The target is Prefoldin subunit 4 from Phlebobranchia, and the binder is a 66-residue minibinder.

Target sequence: MATKIDNDIHVTLEDQKKINLFARKNGRLNELRADVEEAKKRLQNIEDASDDLELLDDEETIGYKIGEVFIDHSLTHTQELLEQDKKNVEEEITGLKESIADVESLLKNLKVQLYAKFGDNINLEE
Starting binder sequence: SKEAIFKYIKFMMKFWQKLEENSDIGSEEMKELYEEGKELAEKAGISPDEFIEYFKTAIEDFSKDN

Computed backbone of the complex, before any changes:
Amino acid sequence: MATKIDNDIHVTLEDQKKINLFARKNGRLNELRADVEEAKKRLQNIEDASDDLELLDDEETIGYKIGEVFIDHSLTHTQELLEQDKKNVEEEITGLKESIADVESLLKNLKVQLYAKFGDNINLEE
Amino acid sequence: SKEAIFKYIKFMMKFWQKLEENSDIGSEEMKELYEEGKELAEKAGISPDEFIEYFKTAIEDFSKDN
Repeated sequence: MATKIDNDIHVTLEDQKKINLFARKNGRLNELRADVEEAKKRLQNIEDASDDLELLDDEETIGYKIGEVFIDHSLTHTQELLEQDKKNVEEEITGLKESIADVESLLKNLKVQLYAKFGDNINLEE
Repeated sequence: SKEAIFKYIKFMMKFWQKLEENSDIGSEEMKELYEEGKELAEKAGISPDEFIEYFKTAIEDFSKDN
């Protein structure tokens, strides 16, 4: 009498639902990572604008585009507005990274379940 | 076998990605994906009746997300 393990593996409807959930969350992760990269680009643009303003005379009234039209302000007031915008984008990035961590934790849990049943050769990292 | 199941799971991941990239998948491309999935499912030990249900479940889950 031999215990046969090799041919007991079957993809059930429950397993198919886990595969669907994994695929869905993997797509969400890719979206969140793209959102972080876009927000980083916006942050870099804000930092570049702030650096450019440091080269200007304090007495100049400034009206120019940082992706959008700004109301004319003194140099100092404009720098304060840019600092606030920078903080808002930094908070957005932090929130996105928290969402990424949550999705990564779920994906890790789903991987463990799928690997336990189907073997670690399935390579779910793509 | 494990290799056949692996290929089936990889196909389902690819199928989902195609749905996300192109919500206007035409009926001809959908038929090609269905036939590709059916072949892989059979090799993985999934009956044709089971695969029909699994494939529909994936489409339904995608529709709820979008």

Every structure and every outcome described here comes from a structure prediction model, and none has been tested in the laboratory.

The first mutant carries a single replacement, W16→Y, on the binder's first helix. In the starting design, W16 lies against the target's N20, A23 and R24. Tyrosine is smaller than tryptophan but still aromatic, and it adds a hydroxyl. Think of W16→Y as a neutral edit for predicted binding; the starting design remains the reference. Y16 touches the same three target residues, so a smaller ring probably covers this patch about as well as a larger one.

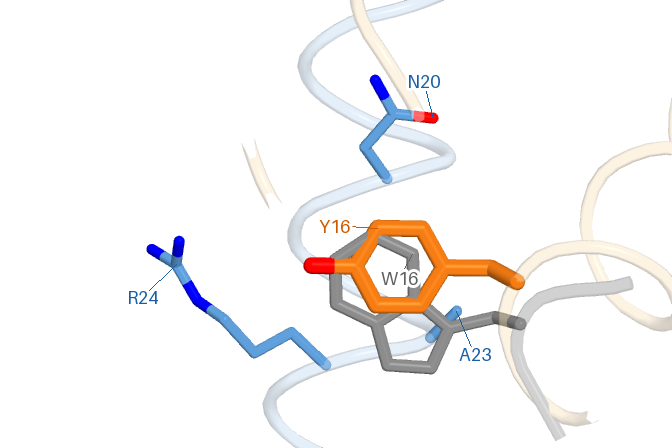
Close-up of W16→Y with the target's N20, A23 and R24; the old side chain is gray, the new one orange and the target's residues blue. Dashes in these pictures mark polar contacts in a single prediction; the description keeps to bonds found in a majority of the models.

Next comes D65→H, near the end of the binder's third helix. D65 sits against the target's R24 and forms a salt bridge with it, so the replacement gives up a negative charge facing a positive one. Of the two, the best design so far and the D65→H mutant, the better predicted binder is the mutant, and H65 is carried forward. H65 hydrogen-bonds to R24 and stays in contact with it, while the binder's D61 drops its hydrogen bond to N20 and forms a salt bridge with R24 instead. Perhaps one acid nearby is enough for this arginine, leaving position 65 free to be merely polar.

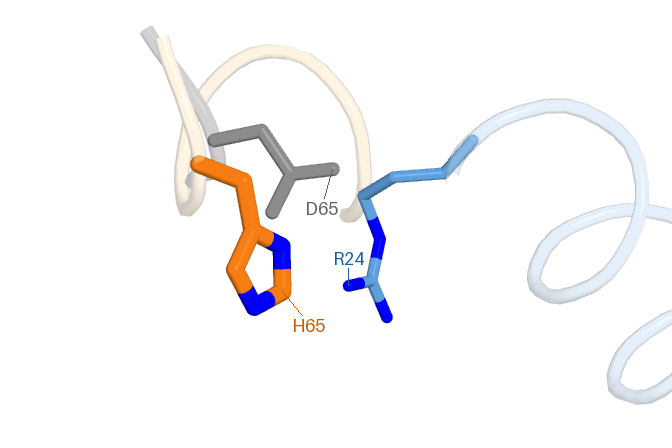
Close-up of D65→H with the target's R24.

The next mutant combines three replacements on helix 1: Y8→L/I9→R/E20→D. Y8 touches the target's Q16 and hydrogen-bonds to it, I9 rests on I19, and E20 only grazes R24, G27 and R28. Our model estimated that the trio diminished binding, and by a large margin, so none of it is kept. The model no longer places this binder with any confidence, which leaves no new contacts to read. Putting a charged arginine where an isoleucine met I19 is a plausible cause, but the three changes came together and the blame cannot be assigned.

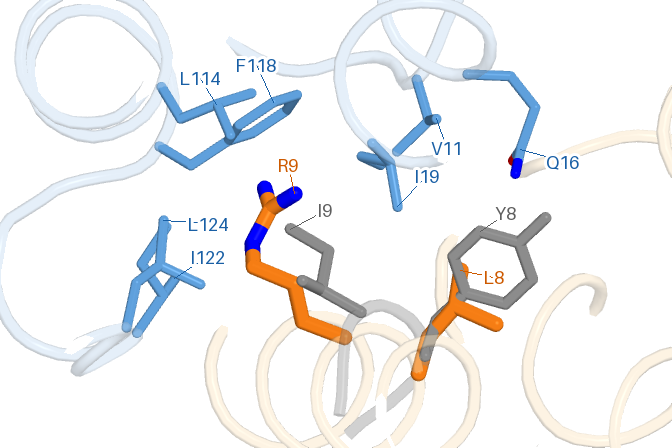
Close-up of Y8→L and I9→R, with the mutant laid onto the earlier design's pose, near the target's V11, Q16, I19, L114, F118, I122 and L124.

H65→N returns to the end of helix 3. H65 touches R24 and hydrogen-bonds to it; asparagine is also polar and uncharged, but smaller. The verdict on H65→N is unchanged predicted binding, and H65 stays. N65 still touches R24 but loses the hydrogen bond, which suggests that this bond adds little by itself.

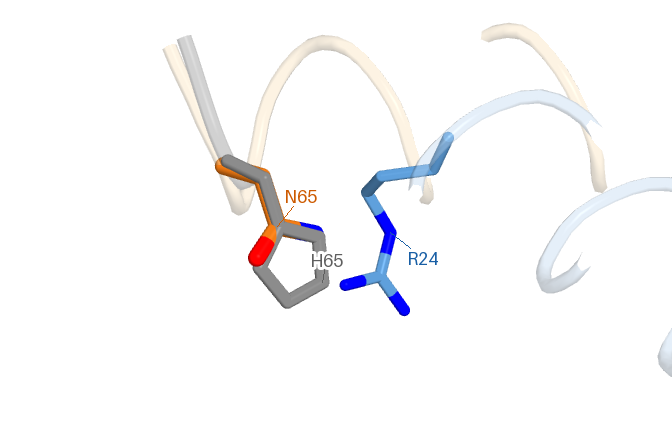
Close-up of H65→N with the target's R24.

A58→K changes a small residue on helix 3, whose side chain only just reaches the target's N20. Lysine is much longer and carries a positive charge. Think of A58→K as a severe downgrade to predicted binding; A58 stays. The confident placement of the binder is lost. A likely reason is that a long, charged side chain has no comfortable place so close to the target.

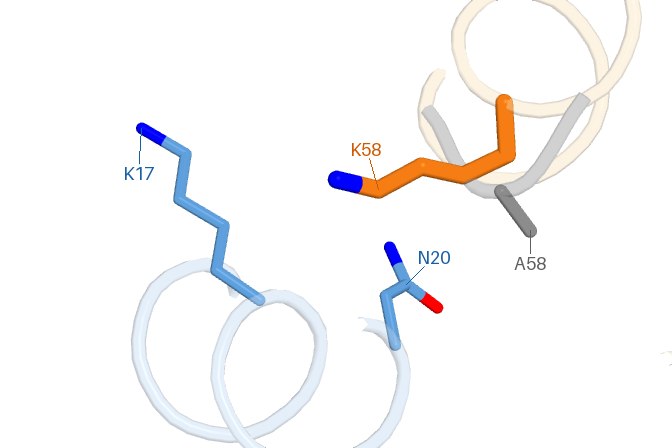
Close-up of A58→K, with the mutant laid onto the earlier design's pose, near the target's K17 and N20.

M13→A/D61→Y alters two helices at once. M13, on helix 1, covers the target's F22, A23 and N26; D61, on helix 3, forms the salt bridge with R24. One replacement trims a greasy side chain, and the other trades a charge for an aromatic ring. Of the two, the best design so far and the double mutant, the better predicted binder is clearly the best design so far, which goes on unchanged. Again the model finds no reliable placement. Lost greasy contact and lost charge pairing could each contribute, and this pair cannot separate them.

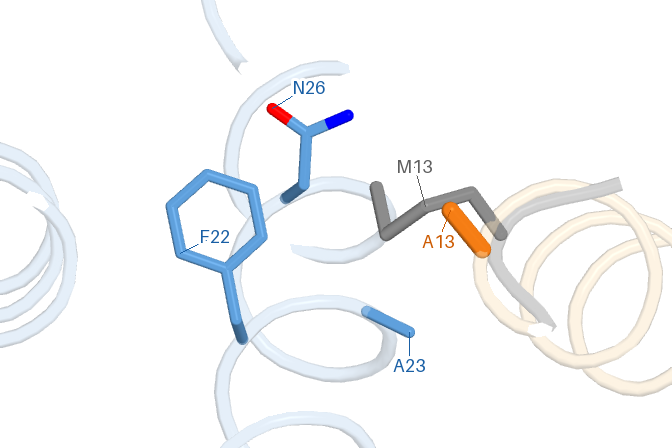
Close-up of M13→A, with the mutant laid onto the earlier design's pose, near the target's F22, A23 and N26.

I46→F enlarges a loop residue that rests on the target's V11. Both side chains are hydrophobic, so the question is one of size and shape. Our model estimated that I46→F diminished binding, and I46 is retained. F46 still meets V11, but the binder's I5 loses its own contact with V11, and M13 loses N26. The bulkier ring probably disturbs its surroundings more than it helps.

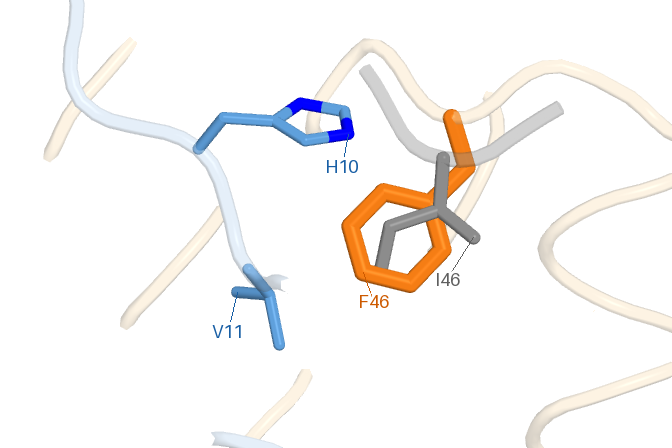
Close-up of I46→F with the target's H10 and V11.

I5→V shaves one carbon from a helix 1 residue that touches the target's I9, V11 and F118. The verdict on I5→V is unchanged predicted binding, so I5 stays. V5 keeps only F118, and two neighboring methionines, M12 and M13, give up contacts with I19 and N26. That the prediction holds steady despite these losses is something the contacts don't explain.

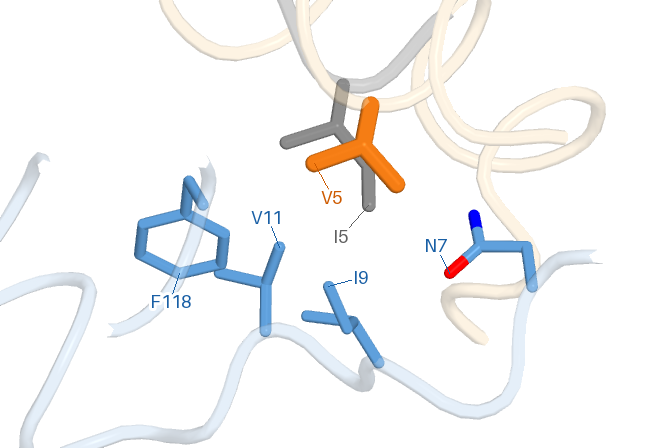
Close-up of I5→V with the target's N7, I9, V11 and F118.

K2→M/W16→Y brings back the tyrosine, now alongside a change near the start of helix 1. K2 lies against the target's I9, and W16 touches A23 and R24. Methionine keeps much of lysine's length but drops its charge. Think of the pair as an upgrade to predicted binding, and both replacements are carried forward. M2 touches F118 as well as I9, while Y16 touches N20, A23 and R24. An uncharged side chain plausibly suits the greasy I9 and F118 better. Still, W16→Y was neutral in the starting design, and K2→M has not been tried alone, so the gain belongs to the pair.

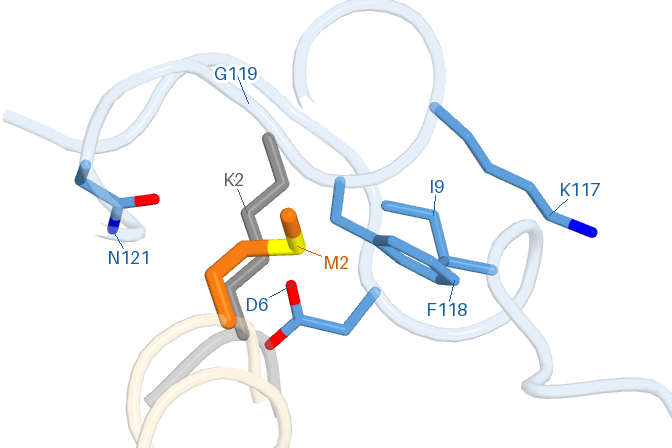
Close-up of K2→M with the target's D6, I9, K117, F118, G119 and N121.

M2→A/F6→A/M13→I reshapes helix 1 at three points. M2 touches I9 and F118, F6 touches I122 and N123, and M13 covers F22, A23 and N26. Two side chains shrink to alanine, and a flexible one becomes branched and stiffer. Of the two, the best design so far and the triple mutant, the better predicted binder is the triple mutant, and all three replacements are kept. A2 now only skims N121, A6 meets N121 and I122, and I13 holds on to F22 alone. Elsewhere I5 regains I9, and I9 regains F118, but K10 loses its salt bridge with E126. The contact list alone doesn't account for the gain; closer fit by the smaller side chains is one possibility, and no single replacement can claim the credit.

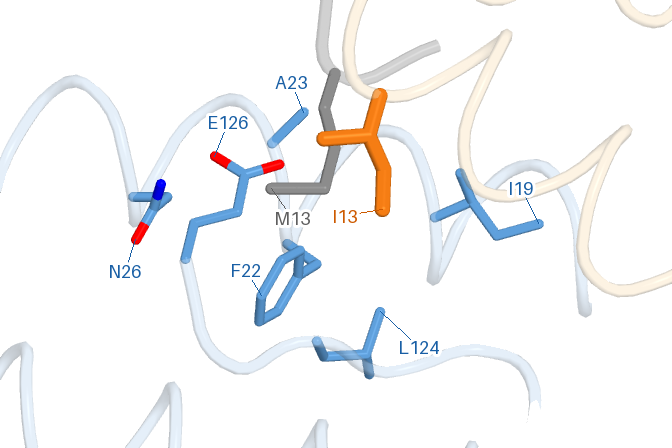
Close-up of M13→I with the target's I19, F22, A23, N26, L124 and E126.

K10→Q/E20→Q/T57→S makes three modest polar swaps. The side chain of K10 hydrogen-bonds to the backbone of the target's N121 and also touches I122. E20 brushes A23, R24 and G27, and T57 brushes L13, K17 and N20. Our model estimated that the trio did not change binding, so the best design so far stands. Q10 bonds to the backbone of I122, Q20 to the backbone of R24, and S57 to N20 through both its backbone and its side chain. These extra hydrogen bonds bring no visible benefit, perhaps because each replaces contacts with water.

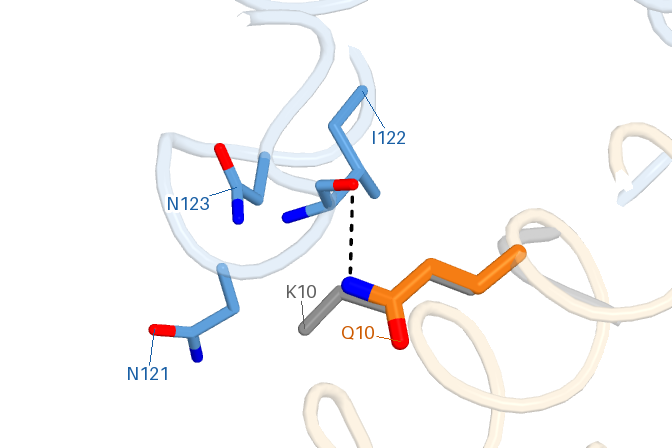
Close-up of K10→Q with the target's N121, I122 and N123.

K10→Q/S23→P repeats the glutamine and adds a proline in a loop, where S23 has no lasting contact with the target. The verdict on the pair is unchanged predicted binding, and neither replacement is adopted. Q10 bonds to the backbone of I122 and N123 and still touches I122; P23, like S23, stays clear of the target. Glutamine seems to replace one set of polar contacts with another of similar worth.

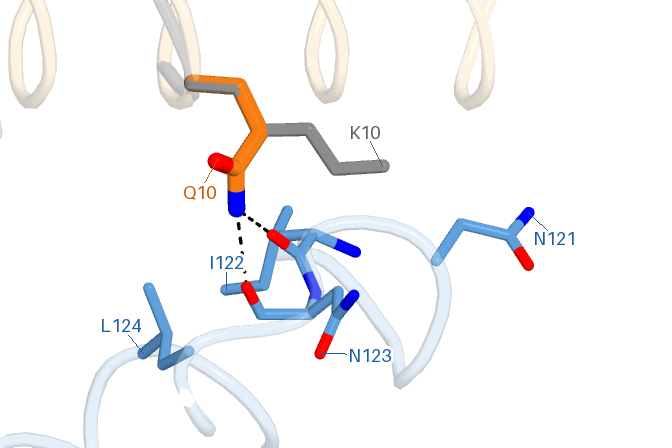
Close-up of K10→Q with the target's N121, I122, N123 and L124.

K10→Q also appears by itself, against the same lysine with its bond to the backbone of N121 and its contact with I122. Think of K10→Q as a neutral edit for predicted binding; K10 remains. Q10 bonds to the backbone of I122 and N123. This isolates the swap: either long polar side chain appears to serve here, with no sign that lysine's charge is needed.

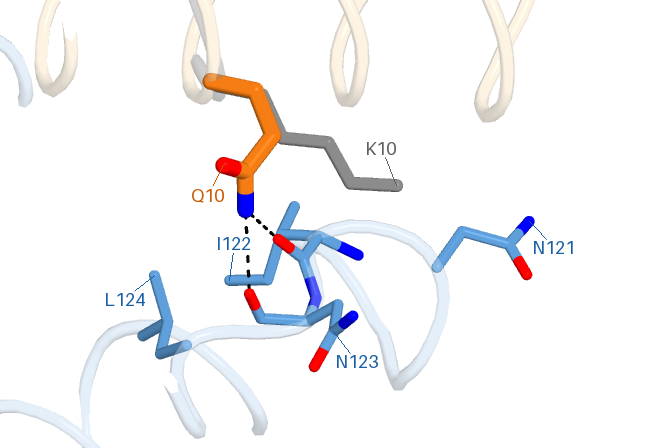
Close-up of K10→Q alone with the target's N121, I122, N123 and L124.

E39→A/A58→V pairs a helix 2 residue that has no steady contact with the target and the helix 3 alanine that lies close to N20. Of the two, the best design so far and the double mutant, the better predicted binder is neither, and the original residues stay. A39 remains out of contact, and V58 lightly meets Q16 and N20. Set beside A58→K, this suggests that a little greasy bulk is tolerated at position 58 where a long charged chain is not.

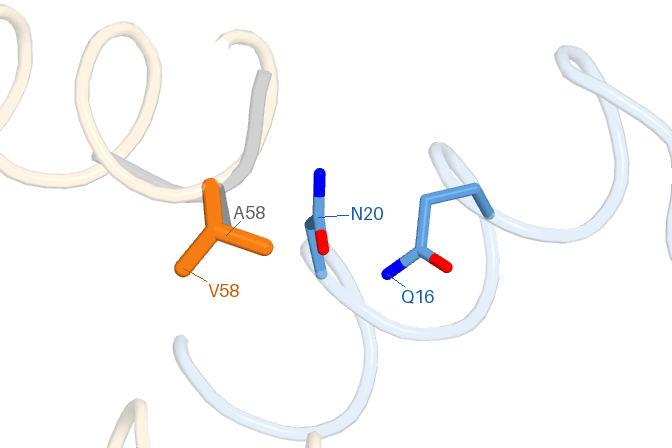
Close-up of A58→V with the target's Q16 and N20.

Y16→I/I46→V changes two hydrophobic contacts. Y16 touches N20, A23 and R24, while I46 rests on V11. Our model estimated that the pair diminished binding, so both original residues stay. I16 keeps N20 and A23 but loses R24, and V46 still touches V11. Nearby, H65 loses its hydrogen bond to R24. Losing the flat aromatic ring beside R24 may matter, though the pair leaves this unproven.

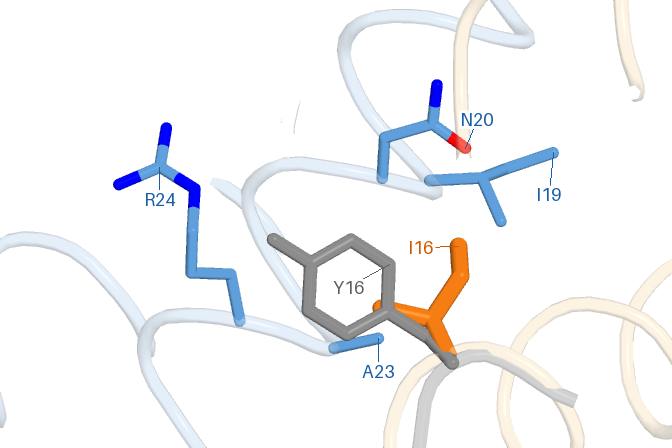
Close-up of Y16→I with the target's I19, N20, A23 and R24.

Y16→F/E20→K/E50→T removes a hydroxyl from position 16, reverses a charge at position 20 and shortens a helix 3 residue. Y16 touches N20, A23 and R24, E20 skims A23, R24 and G27, and E50 hydrogen-bonds to the target's H10. The verdict on the trio is reduced predicted binding, and none of it is kept. F16 holds all three of its contacts and K20 gains a salt bridge with the target's E31, but T50 has no steady contact. The lost bond to H10 is one plausible cost, not separable from the other changes.

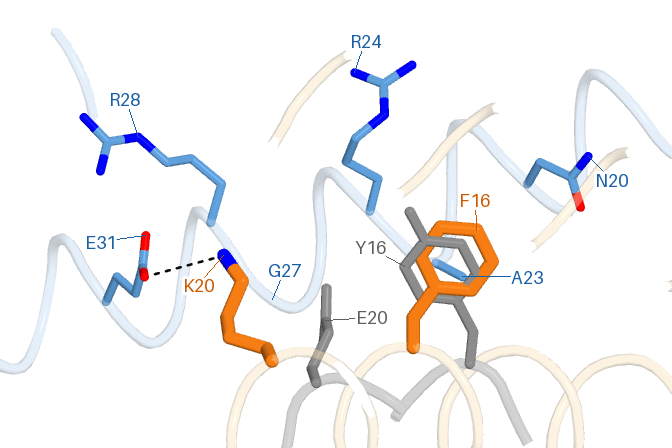
Close-up of Y16→F and E20→K with the target's N20, A23, R24, G27, R28 and E31.

The overall best is therefore the design carrying K2→A, F6→A, M13→I, W16→Y and D65→H, predicted to bind far better than the starting one.

Final binder sequence: SAEAIAKYIKFMIKFYQKLEENSDIGSEEMKELYEEGKELAEKAGISPDEFIEYFKTAIEDFSKHN

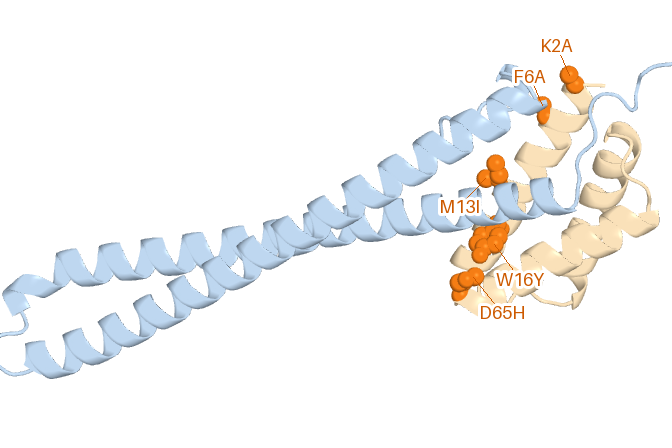
The whole final complex, with the target pale blue, the binder pale orange and the side chains that differ from the start shown as orange spheres.

What does this target want from a binder? The predictions favor a greasy face on helix 1: I5, I9 and I13 meet I9, V11, I19, F22 and F118 of the target. Valine is tolerated at position 5, and small alanines at 2 and 6 belong to the best design, though they were only tested together with M13→I. Position 16 accepts tryptophan or tyrosine against N20, A23 and R24; isoleucine and phenylalanine appeared only in weaker combinations, so their own effects remain open. Position 10 wants a long polar side chain that can reach the target's backbone, and either lysine or glutamine will do.

On the other side, I46 suits V11, and phenylalanine there is predicted to be too much. Near R24, position 65 favors an uncharged polar residue, histidine or asparagine, with D61 supplying the negative charge. Position 58 should stay small and uncharged. E50, E53 and Y54 reach H10, V11, T12, L13 and Q16; E53 and Y54 were never varied, so keeping them is the cautious choice rather than a tested rule. Above all, the predictions advise against a long charged side chain at position 58, and they urge caution about charge at position 9 or changes to Y8, M13 or D61 that strip away several kinds of contact at once.